Designing a minibinder for a ribonuclease P protein

The target is the protein component of ribonuclease P from Turicimonas, part of the enzyme that trims transfer RNA precursors. Its site is made mostly of loops, with some help from a strand and a helix. The binder has 63 residues and three helices. All the structures and binding outcomes here come from computation, and none has been measured.

Target sequence: MTKLKDSSLGPEKRIKSSSEFLRILQARFPEATKCYSEWFEAKALFKFEHARVRYGFTVGKKFAVRSVDRNLVKRLLRESARSNSAAFEALAEEKKVGLDINLRLKKKYVFPAQSLKSLKQEIRADADLLMKNLYDKVTQCCKGGS

Starting binder: DPEFKSYEKELERFLKILRRRGGKLSKKEKKEFKKFIERMLKNPKVSPEDKRFLKFLYNYLFQ

A model of the two together, with the target as the first chain:
Amino acid sequence: MTKLKDSSLGPEKRIKSSSEFLRILQARFPEATKCYSEWFEAKALFKFEHARVRYGFTVGKKFAVRSVDRNLVKRLLRESARSNSAAFEALAEEKKVGLDINLRLKKKYVFPAQSLKSLKQEIRADADLLMKNLYDKVTQCCKGGS
Amino acid sequence: DPEFKSYEKELERFLKILRRRGGKLSKKEKKEFKKFIERMLKNPKVSPEDKRFLKFLYNYLFQ
């Protein structure tokens, strides 16, 4: 009998309050680092009271007008964060540094005229690339550029 | 200061310099920041959370 491994981001791994999002928005080097992809900005705020990793997903009406579009993009981001979470959690535990990571849509999403499947694959691959680059940058920050 | 200065004030000054220089400090500035961090890490009144942040800065700047 095998217990299912945590395959989703539970509530304890989600940033919830507007004040916490604001803190991430206002944070600057060296307390935070950030990366960009075609579709997204990722910003990580370093936390020193714990070594937990949490995620926030910011998809504004400016960039995705319909709520179904915003929910789609948030789901793609959540799926990317989930698939990278073990790596970030291992890094956080090793370095004894917590991470609040916000992923934010910065490119206008419009429902595609042709293939939704193709666009979803493109956006998800872009999120995965962003997460990989963020991981490398956080690693660099924690090792003083080694 | 000679032995103790306001931790928050000195830390804020260091952070302002780091931000202005994009993390690229002169040898003199690195020496000064290293001394400050090492002294504060030994201060029992600095919280464990703040010591973890100081260790993070130390590793970033000198490792």
């Amino acid at each position: 009998m095998t217990k299912l491994k945590d395959s989703s981001l539970g509530p304890e791994k989600r940033i919830k309050s507007s004040s916490e999002f604001l803190r991430i928005l206002q944070a600057r080097f060296p307390e935070a680092t950030k990366c960009y992809s075609e579709w997204f900005e990722a910003k990580a705020l370093f936390k020193f009271e714990h070594a937990r990793v949490r995620y926030g997903f910011t998809v504004g009406k400016k960039f995705a007008v319909r709520s179904v579009d915003r929910n789609l993009v948030k789901r793609l981001l959540r799926e990317s964060a989930r698939s990278n979470s073990a790596a970030f959690e291992a890094l956080a535990e090793e370095k004894k540094v917590g991470l609040d990571i916000n992923l934010r849509l910065k490119k206008k999403y419009v429902f595609p005229a042709q293939s939704l499947k193709s666009l979803k694959q493109e956006i998800r691959a872009d999120a995965d690339l962003l997460m990989k680059n963020l991981y490398d940058k956080v690693t660099q920050c924690c090792k003083g550029g080694s | 200061d000679p032995e103790f200065k306001s931790y928050e004030k000195e830390l804020e000054r260091f952070l302002k310099i780091l931000r202005r220089r994009g993390g690229k400090l002169s040898k003199k500035e690195k020496k000064e920041f290293k001394k400050f961090i090492e002294r504060m890490l030994k201060n029992p009144k600095v919280s464990p959370e703040d010591k973890r942040f100081l260790k993070f800065l130390y590793n970033y700047l000198f490792q």

In the starting model, the binder's first helix lies against the target's loop from R28 to E31. Its third helix meets that loop too, along with the target's F46, F48, E49 and the stretch from C141 to G144. Each mutant is made from the current lead, the best design so far, and compared with it.

What happens with R to K at position 19 and L to I at position 57? The binder's R19 rests on the target's R28 and F29, hydrogen bonds to the F29 backbone and forms a salt bridge with E31, while L57 touches the target's P30. Predicted binding falls sharply, and the mutant cannot be placed reliably on the target. Both swaps look mild, but lysine has fewer hydrogen-bonding groups and isoleucine branches nearer the backbone. Either difference could matter.

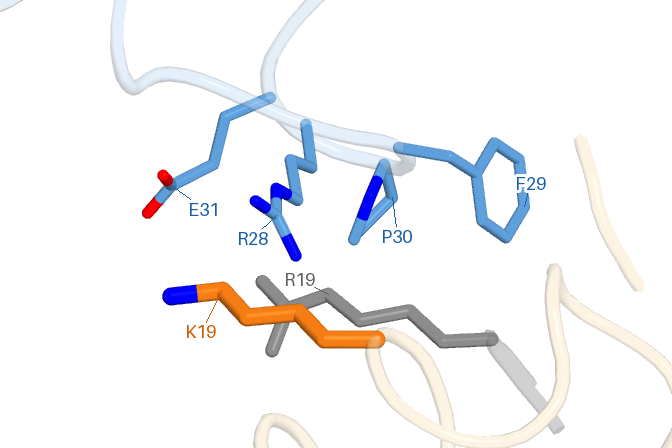
R to K at position 19 near the target's R28, F29, P30 and E31, with the old side chain gray, the new one orange and target residues blue. Dashes in these pictures mark polar contacts in a single prediction; the discussion ignores those that don't recur across predictions.

How does L to K at position 15 fare? The leucine sits in the first helix, against the target's P30. This mutant is predicted to bind more tightly and becomes the current lead. The lysine still touches P30 and also reaches the target's E31, forming a salt bridge. Its long carbon chain probably replaces the leucine's packing while its charged tip adds an attraction.

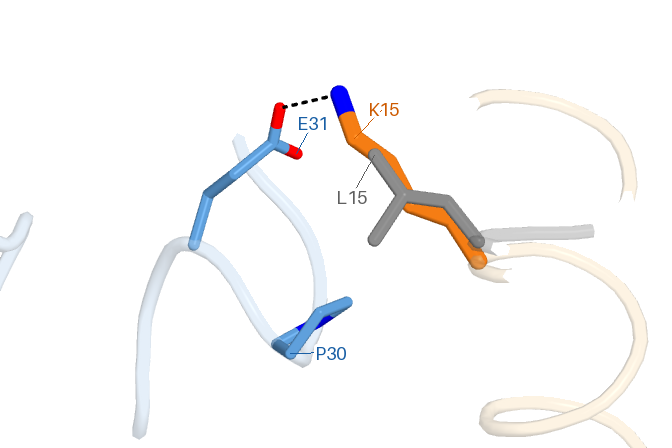
L to K at position 15, with the target's P30 and E31.

What about R to M at position 19, F to L at position 53 and F to Y at position 56? R19 lies on the target's R28 loop, F53 touches its E31 and F48, and F56 nestles among its F46, F48, C141 and C142. Computed binding goes down steeply, leaving no trustworthy pose. A hydroxyl at 56 may suit those greasy surroundings poorly, but the three swaps cannot be judged separately.

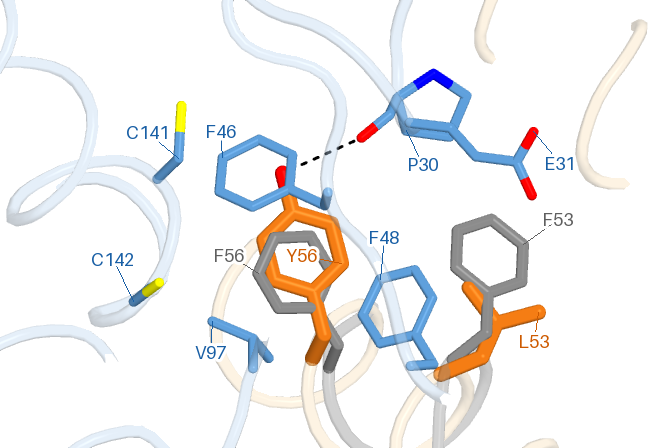
F to Y at position 56 and F to L at position 53, with target residues including F46, F48, C141 and C142.

Do S to R at position 6 and Q to N at position 63 make a difference? S6 has no lasting contact with the target, and Q63 only grazes the target's K143 and G144. Predicted binding stays about the same, so the lead is unchanged. R6 makes no steady contact either, N63 brushes only K143, and the binder's E12 now lies near the target's like-charged E31. Both swapped positions seem peripheral.

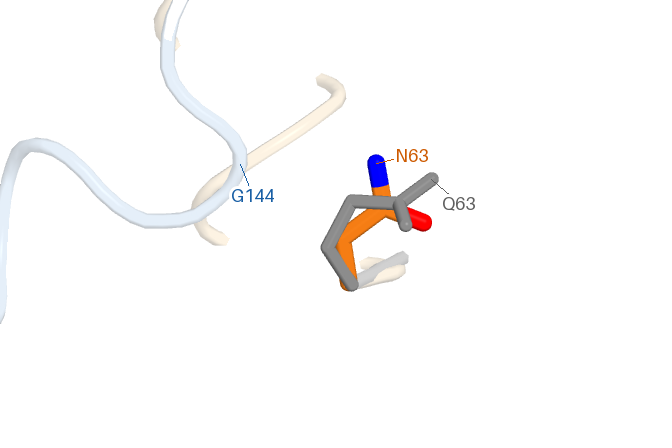
Q to N at position 63, with the target's G144.

What comes of R to M at position 19 with Y to W at position 60? R19 has its contacts along the target's R28 loop, and Y60 lies against the target's F29 and C141. The mutant is predicted to bind far more weakly, with no dependable placement. Methionine gives up arginine's polar interactions and tryptophan needs more room than tyrosine, so either could be responsible.

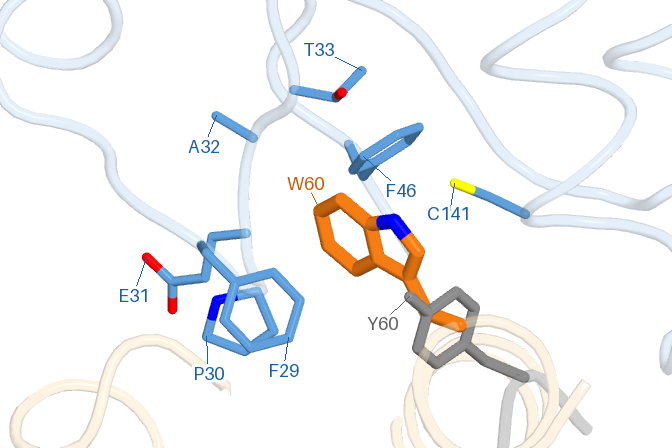
Y to W at position 60, with target residues including F29, F46 and C141.

And if Y to W at position 60 comes with N to S at position 59? N59 touches the target's G144, next to where Y60 meets F29 and C141. Computed binding drops heavily, and the model settles on no convincing complex. Tryptophan is common to this mutant and the previous one, which casts suspicion on it without isolating it.

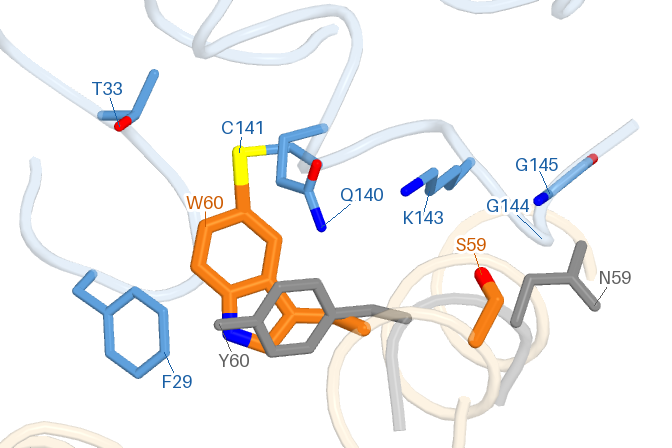
Y to W at position 60 and N to S at position 59, with target residues including F29, C141 and G144.

What does L to Y at position 18 do? In the starting design, this first-helix leucine lies against the target's F29 and P30. Predicted binding is much weaker, and the binder's position becomes uncertain. This swap stands alone, so the loss belongs to it. A long, rigid ring with a polar tip probably fits badly where leucine sat.

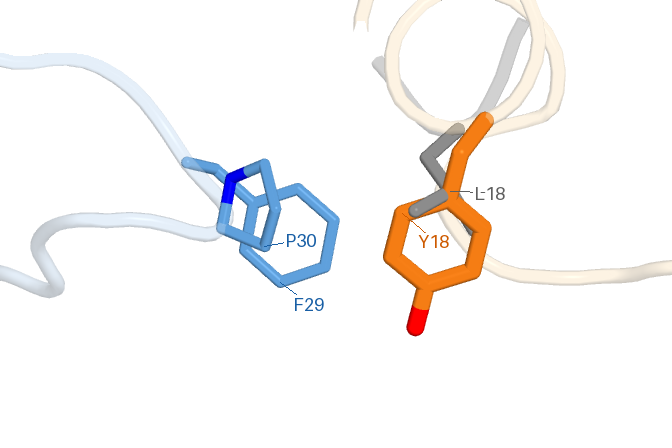
L to Y at position 18, with the target's F29 and P30.

What follows from R to Y at position 19, E to V at position 49 and F to Q at position 53? R19 lies along the target's R28 loop, the binder's E49 touches the target's F48 and E49, and F53 touches its E31 and F48. Computed binding hardly moves, and the lead stays. Y19 packs against R28 and F29 without arginine's polar bonds, V49 keeps both contacts, and Q53 keeps only F48. The binder's E12 again comes near the target's E31. Arginine is evidently replaceable in this combination, perhaps because tyrosine also offers a flat face and is not repelled by R28.

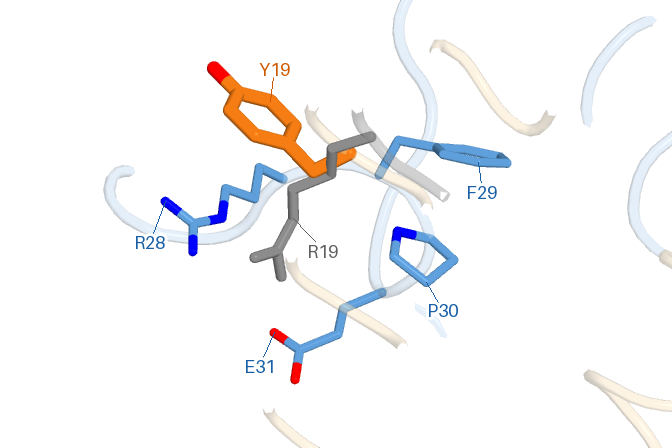
R to Y at position 19, with the target's R28, F29, P30 and E31.

How do R to I at position 19 and E to F at position 49 compare? The old residues touch the target's R28 loop and its F48 and E49, respectively. A large loss of binding is predicted, and no credible pose emerges. Isoleucine lacks the flat group that arginine and tyrosine share, as do lysine and methionine. That pattern is only suggestive, since the bulky ring at 49 could also be the cause.

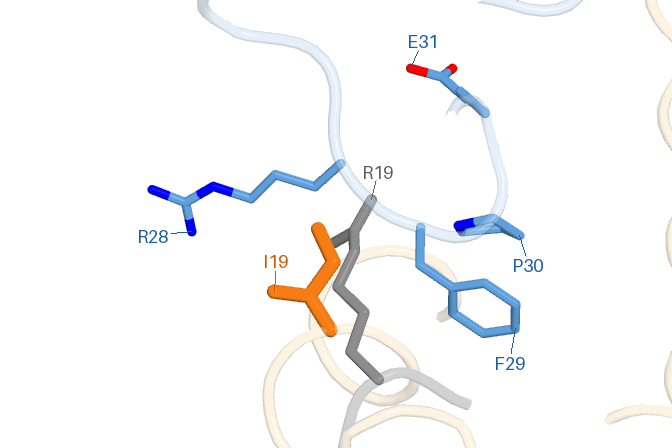
R to I at position 19, with the target's R28, F29, P30 and E31.

Where do I to L at position 17 and N to D at position 59 take the design? I17 makes no steady target contact, and N59 touches the target's G144. Computed binding goes up, and both swaps enter the current lead. D59 keeps G144 and adds the target's K143, while L17 still lacks a contact. A negative charge near that lysine is a plausible benefit, though leucine might also help by steadying the first helix.

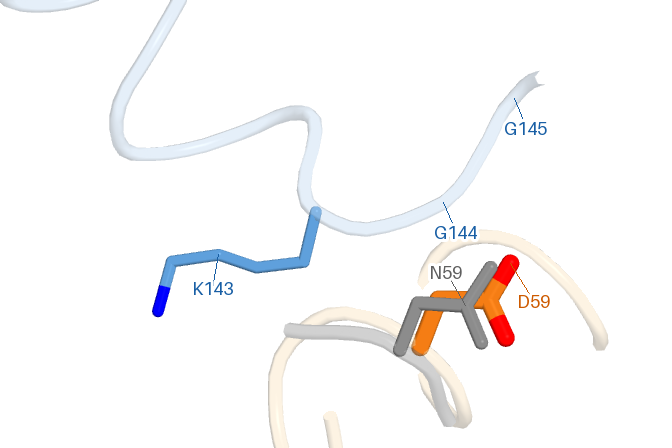
N to D at position 59, with the target's K143, G144 and G145.

What is the effect of D to E at position 1, L to V at position 61 and Q to N at position 63? Of the old residues, only Q63 reaches the target, skimming K143 and G144. The mutant is predicted to bind more tightly and takes over as the current lead with all three swaps. E1 and V61 have no steady contacts, and N63 just brushes K143. The contacts do not explain the gain.

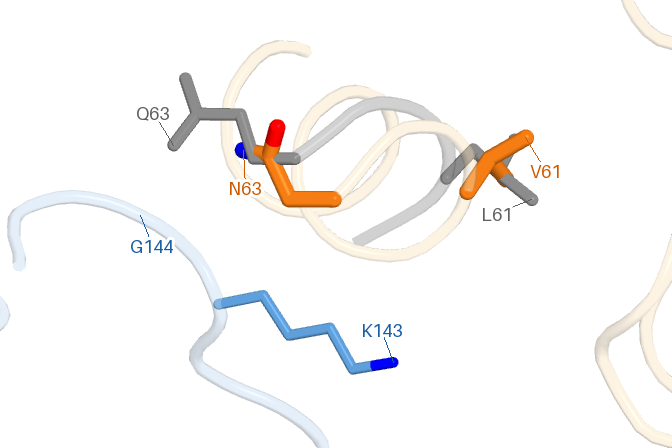
Q to N at position 63 and L to V at position 61, with the target's K143 and G144.

What does Y to W at position 60 do by itself? The tyrosine touches the target's F29 and C141. Computed binding goes down a long way. Tryptophan keeps both contacts, but the binder's F56 loses the target's V97, and D59 loses K143. The larger ring probably nudges the third helix out of position, which would also fit the two earlier mutants carrying it.

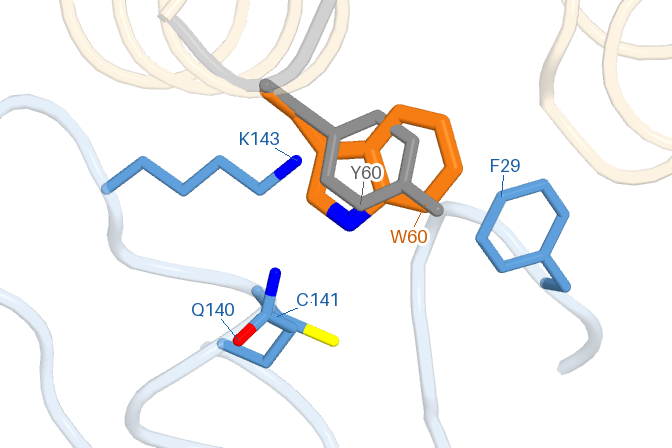
Y to W at position 60, with the target's F29, Q140, C141 and K143.

Does E to K at position 38 matter? This second-helix glutamate has no steady contact with the target. Predicted binding is essentially unchanged, and the swap is not kept. The lysine has no contact either, so the reversed charge is probably too distant to count.

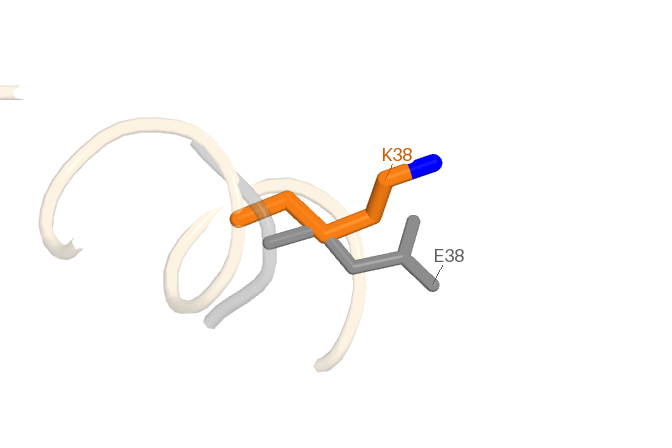
E to K at position 38, with no target residue close enough to draw.

What about R to E at position 20? Although it neighbors R19 in the binder, R20 makes no regular target contact. The mutant is predicted to bind about as well as the current lead, which stays. E20 also finds no partner, likely because the helix turns this position away from the site.

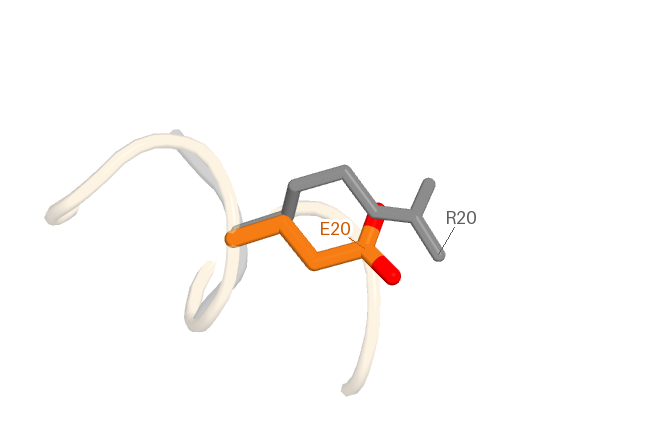
R to E at position 20, with no target residue near enough to show.

And R to E at position 20 together with K to R at position 28? Neither of these binder residues has a lasting hold on the target. Computed binding remains level, and neither swap is carried forward. The new side chains also stay clear of the interface, which probably explains the indifference.

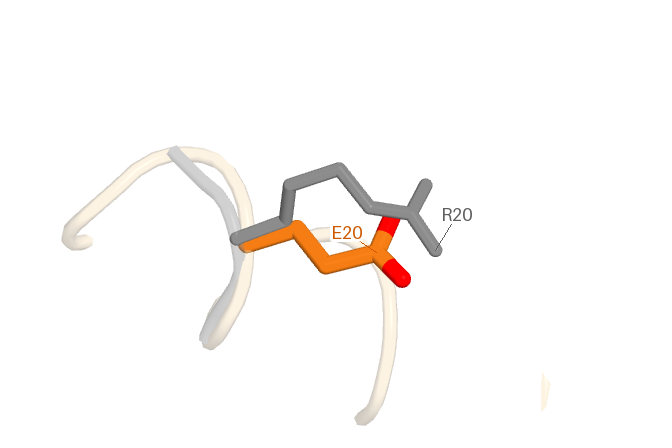
R to E at position 20, with no target residue within drawing range.

What results from L to V at position 18 and R to E at position 52? In the current lead, L18 touches the target's P30, while R52 lies against the target's F48 and hydrogen bonds to its backbone. The mutant is predicted to bind much more weakly. V18 touches F29 instead of P30, E52 keeps the packing but loses the hydrogen bond, and D59 slips off the target's K143. Shifted packing and the missing bond are both plausible causes.

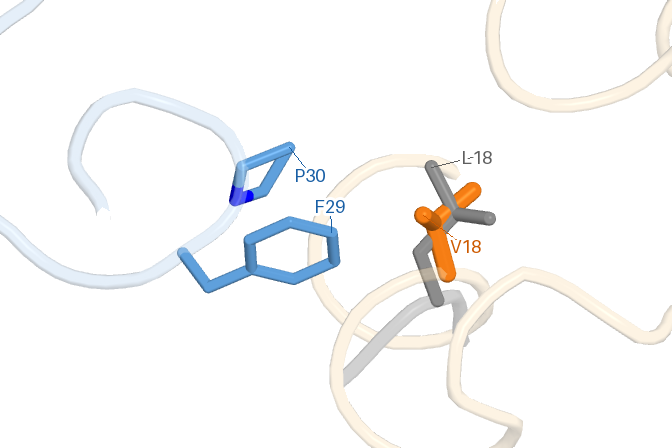
L to V at position 18, with the target's F29 and P30.

Which design is best overall? It carries D to E at position 1, L to K at 15, I to L at 17, N to D at 59, L to V at 61 and Q to N at 63. It is predicted to bind far more tightly than the starting design, and its interface is modelled with confidence.

Final binder: EPEFKSYEKELERFKKLLRRRGGKLSKKEKKEFKKFIERMLKNPKVSPEDKRFLKFLYDYVFN

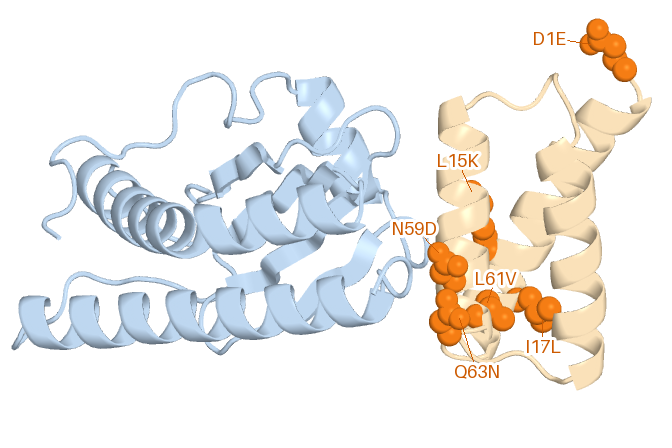
The final complex, with the target pale blue, the binder pale orange and side chains that differ from the start as orange spheres.

What does this target want from a binder? The predictions favor a nonpolar center: the binder's L18 and L57 on the target's P30, F56 among its F46, F48, V97, C141 and C142, and Y60 against its F29 and C141. Around that center they favor lysine at 15, pairing with the target's E31, and probably aspartate at 59, beside its K143. Arginines at 19 and 52 hydrogen bond to the target's backbone at F29 and F48. Binder positions 49 and 53 also cover F48, and accept valine and glutamine when tyrosine occupies 19.

The clearest things to avoid are tyrosine at 18 and tryptophan at 60, each enough alone to weaken predicted binding greatly. Lysine, methionine or isoleucine at 19, and the swaps tried at 52, 56 and 57, deserve caution, though their large predicted losses all came alongside other swaps. Charge changes at 6, 20 and 38, away from the site, appear to offer little.